Antibody Variants Against a Saccharomonospora UspA-Like Protein

How can one antibody surface suit a site that is both greasy and charged? The target is a universal stress protein UspA-like protein from Saccharomonospora. Its site sets hydrophobic strand residues such as V12, L40 and V92 beside charged ones: R71, R88, E89, D106 and D108. A binder must cover the first group without leaving the second unpaired. Every structure and every binding outcome below is computed; none has been measured.

HC and LC mark the antibody's heavy and light chains, numbered sequentially along each; residues without a prefix are the target's. Each variant starts from the template, the best design so far, and replaces it only if predicted to bind better.

Target: MPGDTPTGGTIVVGIDGSPASRQALRWACFQAEITEASVLAMSVREESELLPGSEFALRQRGAWRDDDAVRAALHRDVGMVATSAPVRELVVTGEPADELLAAAADADLLVLGAHGYRALSTTPLGGVATECVRRAVCPLVLVPAAPAR

Starting antibody, the first template: VH: DVQLQESGPSLVKPSQTLSLTCSVTGDSKRRRSASWIRKFPGNRLEYMGYVFGKVGADYNPSLKSRISITRDTSKNQYYLDLNSVTTEDTATYYCANMDLRYWGQGTLVTVSA VL: DIVLTQSPATLSVTPGNSVSLSCRASQSGNSFVHWYQQKSHESPRLLIKATSTLASGIPSRFSGSGSGTDFTLSINSVETEDFGMYFCQQLYGNLITFGGGTKLEIK

A model of the two together, with the target as the first chain:
Amino acid sequence: MPGDTPTGGTIVVGIDGSPASRQALRWACFQAEITEASVLAMSVREESELLPGSEFALRQRGAWRDDDAVRAALHRDVGMVATSAPVRELVVTGEPADELLAAAADADLLVLGAHGYRALSTTPLGGVATECVRRAVCPLVLVPAAPAR
Amino acid sequence: DVQLQESGPSLVKPSQTLSLTCSVTGDSKRRRSASWIRKFPGNRLEYMGYVFGKVGADYNPSLKSRISITRDTSKNQYYLDLNSVTTEDTATYYCANMDLRYWGQGTLVTVSA
Amino acid sequence: DIVLTQSPATLSVTPGNSVSLSCRASQSGNSFVHWYQQKSHESPRLLIKATSTLASGIPSRFSGSGSGTDFTLSINSVETEDFGMYFCQQLYGNLITFGGGTKLEIK
Repeated sequence: MPGDTPTGGTIVVGIDGSPASRQALRWACFQAEITEASVLAMSVREESELLPGSEFALRQRGAWRDDDAVRAALHRDVGMVATSAPVRELVVTGEPADELLAAAADADLLVLGAHGYRALSTTPLGGVATECVRRAVCPLVLVPAAPAR
Repeated sequence: DVQLQESGPSLVKPSQTLSLTCSVTGDSKRRRSASWIRKFPGNRLEYMGYVFGKVGADYNPSLKSRISITRDTSKNQYYLDLNSVTTEDTATYYCANMDLRYWGQGTLVTVSA
Repeated sequence: DIVLTQSPATLSVTPGNSVSLSCRASQSGNSFVHWYQQKSHESPRLLIKATSTLASGIPSRFSGSGSGTDFTLSINSVETEDFGMYFCQQLYGNLITFGGGTKLEIK
């Protein structure tokens, strides 16, 4: 219905550097092109603690808790997606699920990777995705990483 | 669609804080963020920053030490505060939505003693 | 930082003729440029999004092209309503940058 098309909204996508989160970003950008929405690509920096989903990346980078390093990683991931959709970047500090859900309260769609940085787990969903599913305040899309085969 | 309108003083003295309001009406999907842009005499445009919902704002690094952009959660209003202004802050100030598709009409602010 | 250099600064044209406006980025990135028109006493109006996509309601005489660091806005058969300022804009990182503008004026 022409007058009722839900265009011009906001899609929030959570980015933690994992393969699934990169696929989520690509999917979100494709949806934004179709619906003429804007994308808010959002990374959450945990203040002083390592969470299981982020532990490996932080250790590998010498415990990169620097806000600039998180911003650079987010910018790099956004830059790898060829899209005509407007994409804005945001880095906040806090608990990942809490911050993503706070952004989702003002969004039309929340898009996440199904697993975080430790995406090779045999569990069905990562911890952040599980919490967001339990507490969702807008439609939620979970995007898996590319098939292993 | 969305409509944006800037309001606030047209004259501010040096060293004071410039405070402007952006009122947003229309499509609910586009009322949840605001960007601020200013145009100097001589037609140079400068992006100042944006805010999305309650989660945060991002600012042009050149202004980061003196700028604040906030939202009133009970109204569809966004606020720009620019501290310690000088005559070089004289410009027409615009608010716009997040993707810069919709712009307000702009308000000229003169910083003069 | 990204600098967008627009040329020429002023372009005089007789209505009916075609023109091209240049925007050059100081470095390559996710190479999409947006174009805005601003007439006297009006707000900027989006003309072209993402280098080449015409914004809704914009006449087909406007077109955009380019890649890398070099971008062009073309206006075929300029009409009297087209005179004013034209700005290119690019997002790099989390920073939005505007070019210095090109003034299109009647010859």

1. Q: What happens when HC F52→L, in CDR-H2, is combined with LC N94→Q, in CDR-L3?
A: The variant is predicted to impair binding severely. In the template, HC F52 covers T10, V12, L40, A103 and D106, while LC N94 only grazes E89. The variant has no reliable modelled placement, so its new contacts cannot be read. Leucine lacks phenylalanine's aromatic ring and may cover the patch less well.

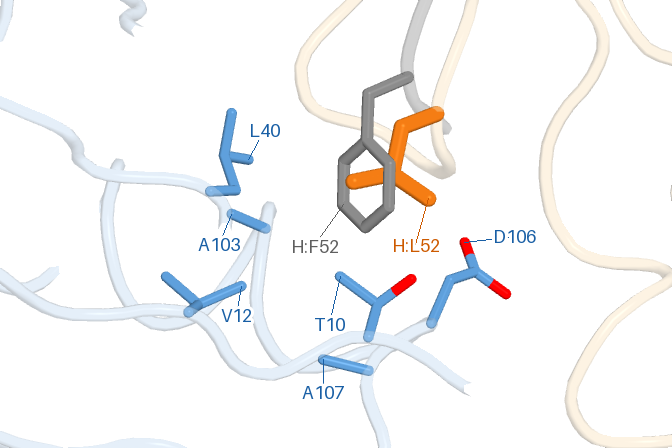
HC F52→L near T10, V12, L40, A103 and D106, with the old side chain gray, the new one orange and the target blue. Dashes in these pictures mark polar contacts in a single prediction; some don't hold up in repeat predictions, and the text doesn't count them.

2. Q: What do HC R32→G, in CDR-H1, and HC M98→L, in CDR-H3, do together?
A: Predicted binding stays about the same. HC R32 loses its H-bond to the backbone of D106, and glycine merely sits nearby. HC M98 gives up S38, L40 and its own backbone's H-bond to R88; leucine still touches R88. HC D99 also leaves P86, but LC N94 gains an H-bond to the backbone of E89, which may offset part of the loss.

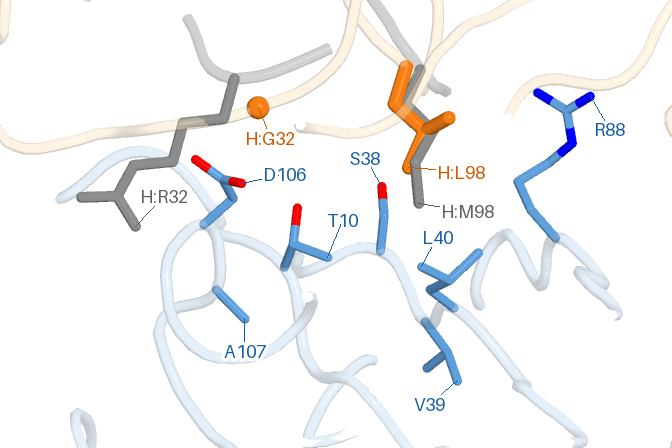
HC R32→G and HC M98→L, with S38, L40, R88 and D106 among the target residues.

3. Q: How does the template respond to HC D27→H, in CDR-H1, with HC F52→V, in CDR-H2?
A: This variant is predicted to impair binding. Position HC 27 has no lasting target contact before or after. At HC 52, valine keeps only L40 of phenylalanine's five contacts, probably because it is smaller. Nearby, HC V55 exchanges L90 for M42, HC M98 leaves L40 and HC D99 leaves P86.

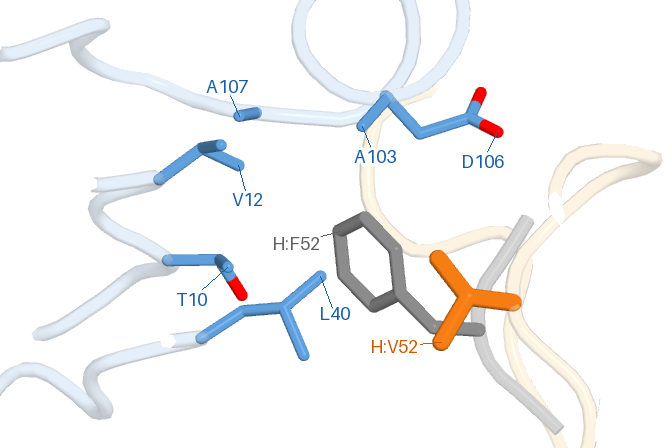
HC F52→V beside T10, V12, L40, A103 and D106.

4. Q: What follows from HC K29→T, in CDR-H1, HC Y50→A, in CDR-H2, and LC F32→E, in CDR-L1?
A: Binding is predicted to be severely impaired. Before the change, HC K29 lies against D108, HC Y50 contacts R88 and H-bonds to the backbone of E89, and LC F32 rests on T83 and S84. The variant's placement is too uncertain to show what replaces them. Alanine cannot make tyrosine's side-chain H-bond, a likely part of the loss, but the three mutations cannot be separated.

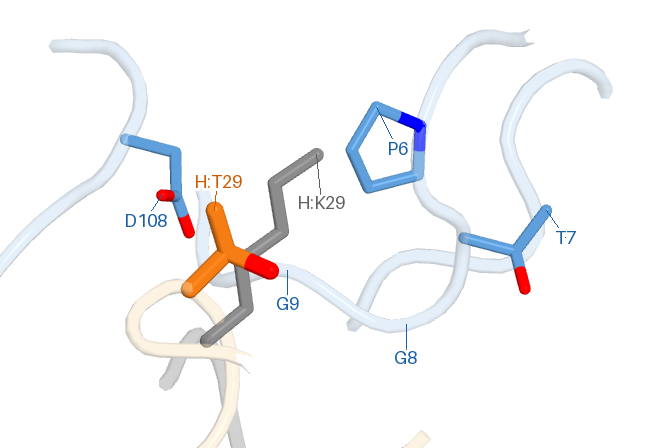
HC K29→T with P6, T7, G8, G9 and D108.

5. Q: What is the effect of HC F52→Y, in CDR-H2, HC M98→W, in CDR-H3, and LC A50→T, in CDR-L2?
A: The prediction is impaired binding, though the contacts look richer. HC Y52 loses V12 but adds an H-bond to the backbone of D106. HC W98 keeps the old contacts and adds T10 and V39. LC T50 still touches S84 and now H-bonds to its backbone. HC K29 also gains a salt bridge with D108, while HC D99 trades P86 for an H-bond to S38. These contacts do not explain the result.

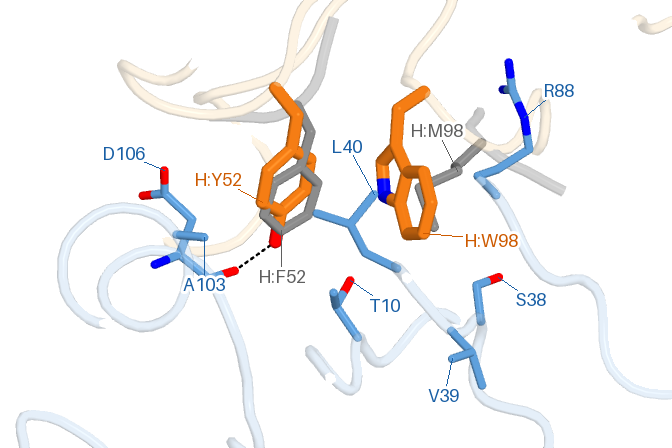
HC F52→Y and HC M98→W near T10, S38, L40, R88 and D106.

6. Q: What does HC K29→R, in CDR-H1, do alongside LC L95→R, in CDR-L3?
A: The variant is predicted to improve binding, so both mutations enter the template. HC K29 lies against D108; HC R29 stays there and adds an H-bond to the backbone of T7. Arginine keeps the positive charge beside an acid, which probably suits this spot. Position LC 95 has no lasting contact either way, though its share cannot be ruled out.

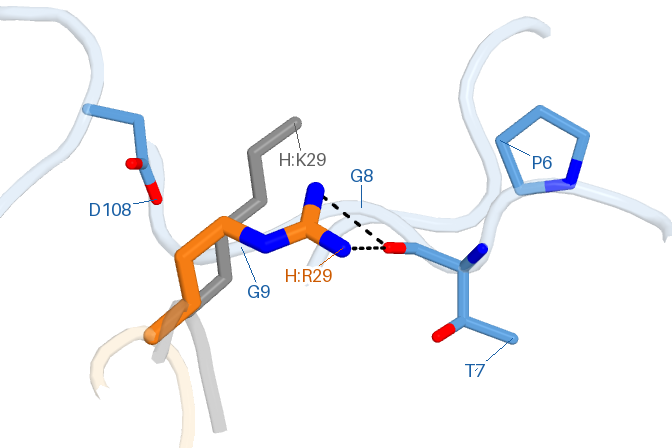
HC K29→R with P6, T7, G8, G9 and D108.

7. Q: How does the new template take HC R32→Q, in CDR-H1, with HC F52→P, in CDR-H2?
A: Binding is predicted to be severely impaired. HC R32 now pairs with D108 as well as H-bonding to the backbone of D106; glutamine, being uncharged, cannot replace that salt bridge and only skims G8 and D106. HC P52 touches L90 instead of phenylalanine's patch. The antibody shifts: HC K54 gains A102 and A105, but HC Y50's H-bond to E89, the HC D58 salt bridge with R71 and HC M98's contact with S38 disappear.

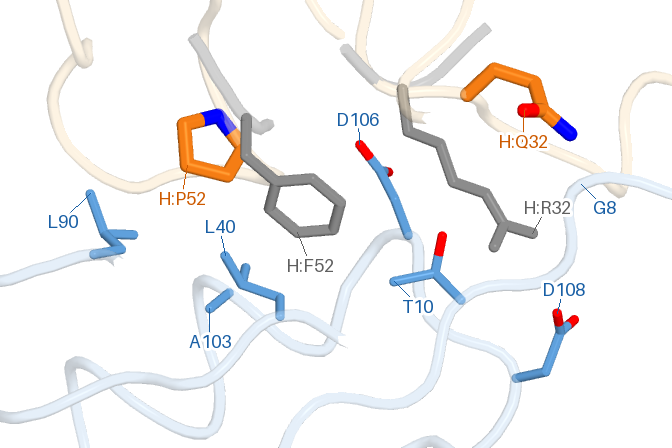
HC R32→Q and HC F52→P with T10, L40, L90, D106 and D108.

8. Q: What results from HC R30→H, in CDR-H1, and LC Y92→D, in CDR-L3?
A: This variant is predicted to improve binding, and the template takes up both mutations. HC R30 rests on T7, whereas histidine sits lightly by G8. LC Y92 and its replacement both lie near H75, with aspartate also close to E89. LC L91 moves from V87 to P86, and LC G93's backbone exchanges an H-bond to H75 for one to the backbone of V87. Nothing here clearly accounts for the gain.

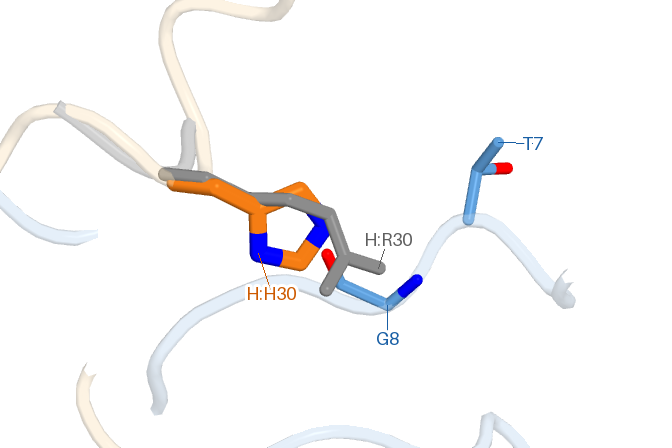
HC R30→H beside T7 and G8.

9. Q: What happens with HC F52→T, in CDR-H2, and HC R101→K, in CDR-H3?
A: The pair is predicted to impair binding severely. HC T52 keeps only L40, and HC K101 loses arginine's salt bridge with E36. HC M98 also leaves T10, LC R95 leaves H75, and LC G93 loses its H-bond to V87. Threonine is smaller and more polar than phenylalanine, so it probably suits the greasy patch poorly.

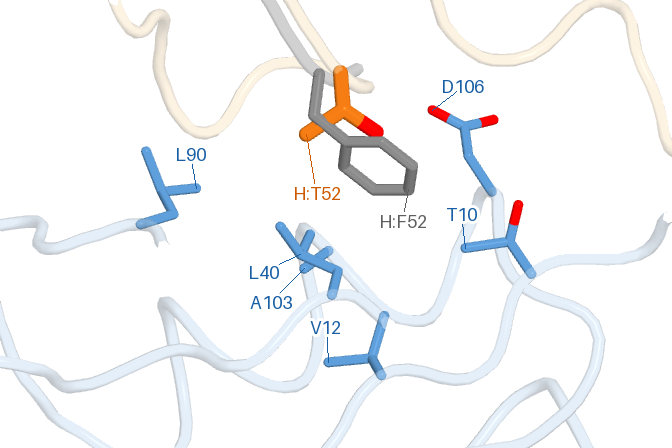
HC F52→T near T10, V12, L40, L90, A103 and D106.

10. Q: What do LC N30→Q, in CDR-L1, and LC L91→T, in CDR-L3, change?
A: Predicted binding is essentially unchanged. LC N30 H-bonds to the backbone of G79 and V81; glutamine only hovers around them. LC L91 rests on P86 and R88, while threonine grazes V87. LC G93 loses its H-bond to V87. In return, HC Y47 reaches R88, HC Y50 reaches L40 and LC D92 H-bonds to H75, perhaps balancing the losses.

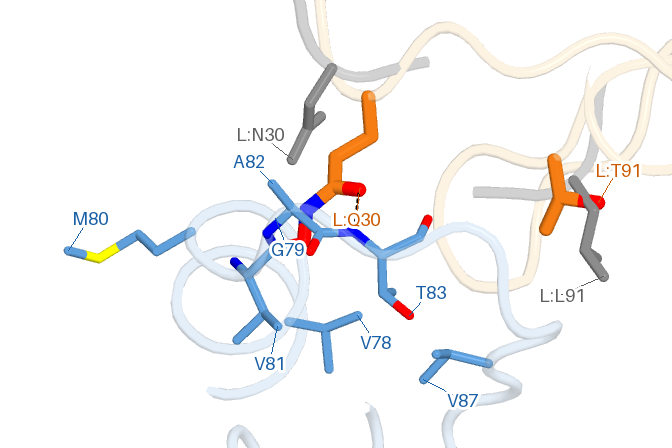
LC N30→Q and LC L91→T with G79, V81, T83 and V87.

11. Q: What is the outcome of HC R32→D, in CDR-H1, with HC G53→D, in CDR-H2?
A: Severely impaired binding is predicted. HC R32 H-bonds to the backbone of D106 and pairs with D108, and HC G53 sits lightly by D106. No dependable model shows the new contacts. Two added negative charges near these acids probably cause repulsion.

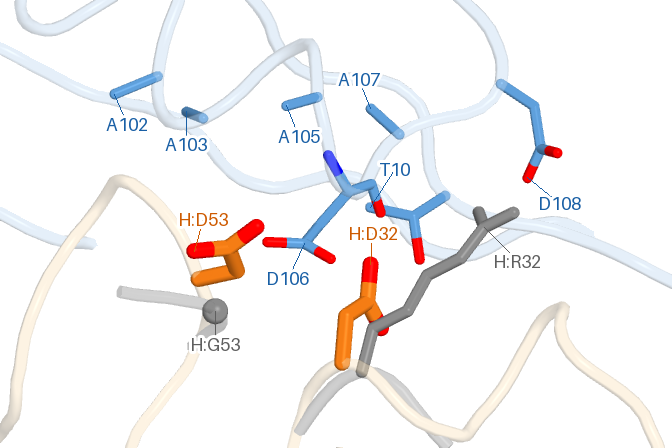
HC R32→D and HC G53→D, laid onto the earlier design's pose, near A103, D106 and D108.

12. Q: What do HC R32→G, in CDR-H1, and the neighbors LC N30→T and LC S31→K, in CDR-L1, do together?
A: They are predicted to improve binding, and all three join the template. HC G32 gives up arginine's bonds to D106 and D108. LC T30 loses asparagine's H-bonds to the backbone of G79 and V81, but LC K31 makes them where serine had no lasting contact, probably thanks to its longer side chain. HC V55 gains M42 and V92, and HC D99 H-bonds to S38, while HC M98 leaves T10. The gain belongs to the set, not to any one mutation.

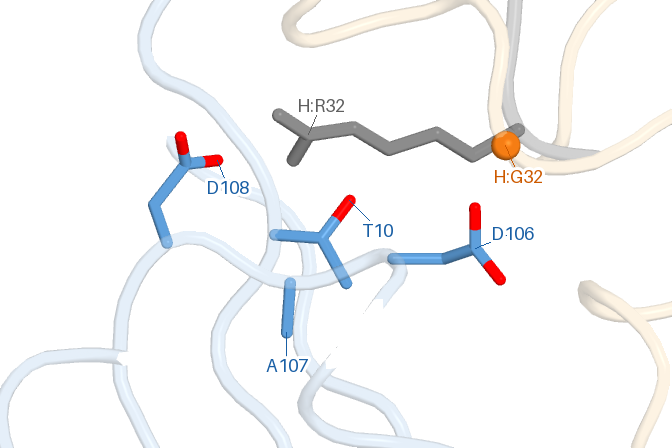
HC R32→G with T10, D106, A107 and D108.

13. Q: How does this template fare with HC F52→V, in CDR-H2, plus LC D92→E and LC N94→Y, in CDR-L3?
A: The variant is predicted to impair binding severely. HC V52 again keeps only L40, consistent with its smaller size. LC E92 lies against H75 without aspartate's H-bond. LC Y94 loses asparagine's H-bonds to R88 and to the backbone of E89, leaving slight contact with R71 and E89. The damage cannot be divided among the three.

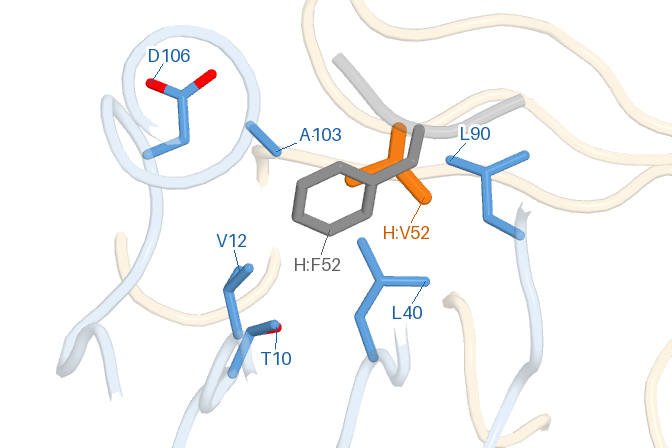
HC F52→V with T10, V12, L40, L90, A103 and D106.

14. Q: What do HC H30→Q, in CDR-H1, and HC V55→I, in CDR-H2, bring?
A: Impaired binding is predicted. HC H30 H-bonds to the backbone of G8; glutamine only brushes G8 and G9. HC I55 keeps M42, A102 and A103 but swaps V92 for L90. HC R29 exchanges its H-bond to the backbone of T7 for a salt bridge with D108. The lost H-bonds may outweigh that new pairing.

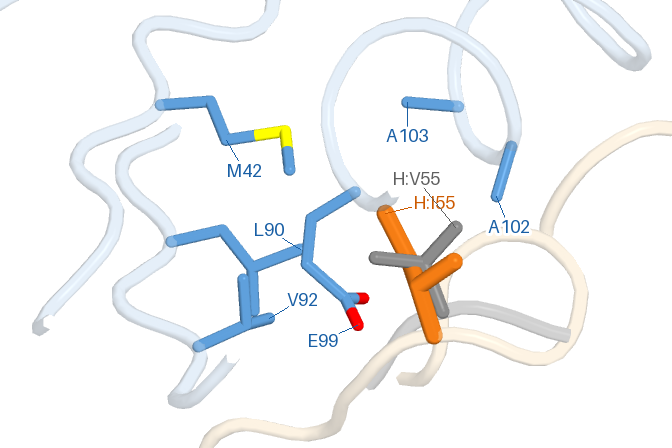
HC V55→I among M42, L90, V92, A102 and A103.

15. Q: What happens when HC G53→E and HC G56→A, both in CDR-H2, meet LC G93→N, in CDR-L3?
A: Binding is predicted to be severely impaired. The glycines make only light contacts: HC G53 with D106, HC G56 with L90 and V92, and LC G93 with V87, R88 and E89. The variant cannot be placed with confidence. Glutamate's negative charge near D106 is probably unwelcome, but the other two mutations may matter as much.

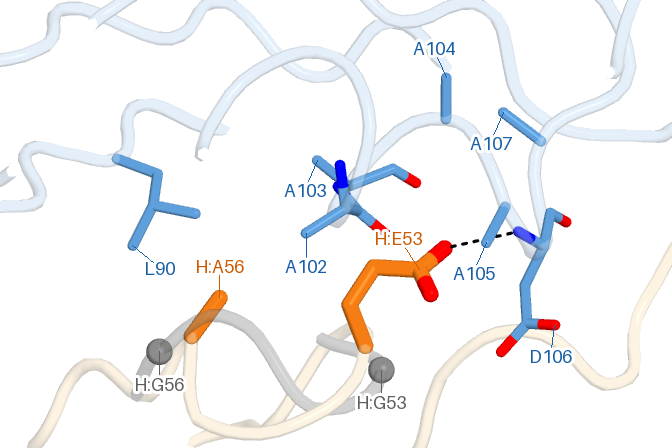
HC G53→E and HC G56→A near L90, A102, A103 and D106.

The overall best is variant 12, predicted to bind far better than the starting antibody. It carries HC K29→R / R30→H / R32→G and LC N30→T / S31→K / Y92→D / L95→R.

Final antibody: VH: DVQLQESGPSLVKPSQTLSLTCSVTGDSRHRGSASWIRKFPGNRLEYMGYVFGKVGADYNPSLKSRISITRDTSKNQYYLDLNSVTTEDTATYYCANMDLRYWGQGTLVTVSA VL: DIVLTQSPATLSVTPGNSVSLSCRASQSGTKFVHWYQQKSHESPRLLIKATSTLASGIPSRFSGSGSGTDFTLSINSVETEDFGMYFCQQLDGNRITFGGGTKLEIK

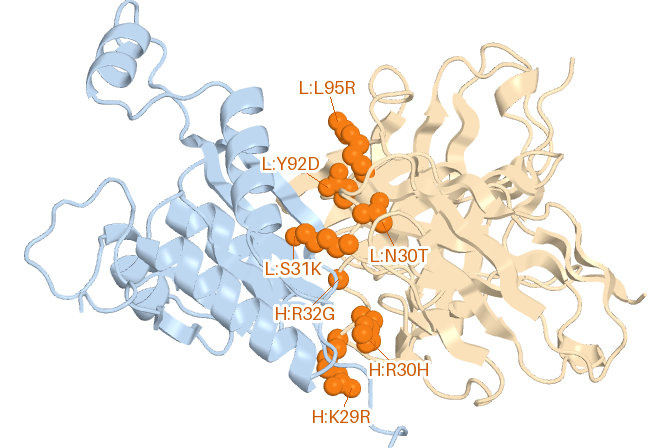
The whole final complex, target pale blue and binder pale orange, with side chains that differ from the start as orange spheres.

Q: What does this target want from a binder?
A: The predictions favor a phenylalanine at HC 52, over T10, V12, L40, A103 and D106. Leucine, valine, tyrosine, proline and threonine all appear in variants predicted to be worse, though never alone. Beside it, HC V55 offers a compact hydrophobic side chain to M42, V92, A102 and A103.

Around this core, polar and charged partners matter. HC R29 suits D108 and the backbone of T7, HC H30 reaches the backbone of G8, and HC D58 and HC R71 pair with R71 and D106 respectively. HC Y50 serves R88, L40 and the backbone of E89. HC M98 meets R88 partly through its own backbone, and leucine there may be tolerated. On the light chain, K31 holds the backbone of G79 and V81, F32 covers T83 and S84, D92 bonds to H75, and N94 bonds to R88 and the backbone of E89.

HC 32 does not seem to need arginine: glycine appears in one neutral and one improved variant. Best avoided, on these predictions, are added acids near D106 and D108, and small or polar replacements for HC F52. Side chains at HC G53, HC G56 and LC G93 also look risky, but those mutations were always tried in company, so the caution is provisional.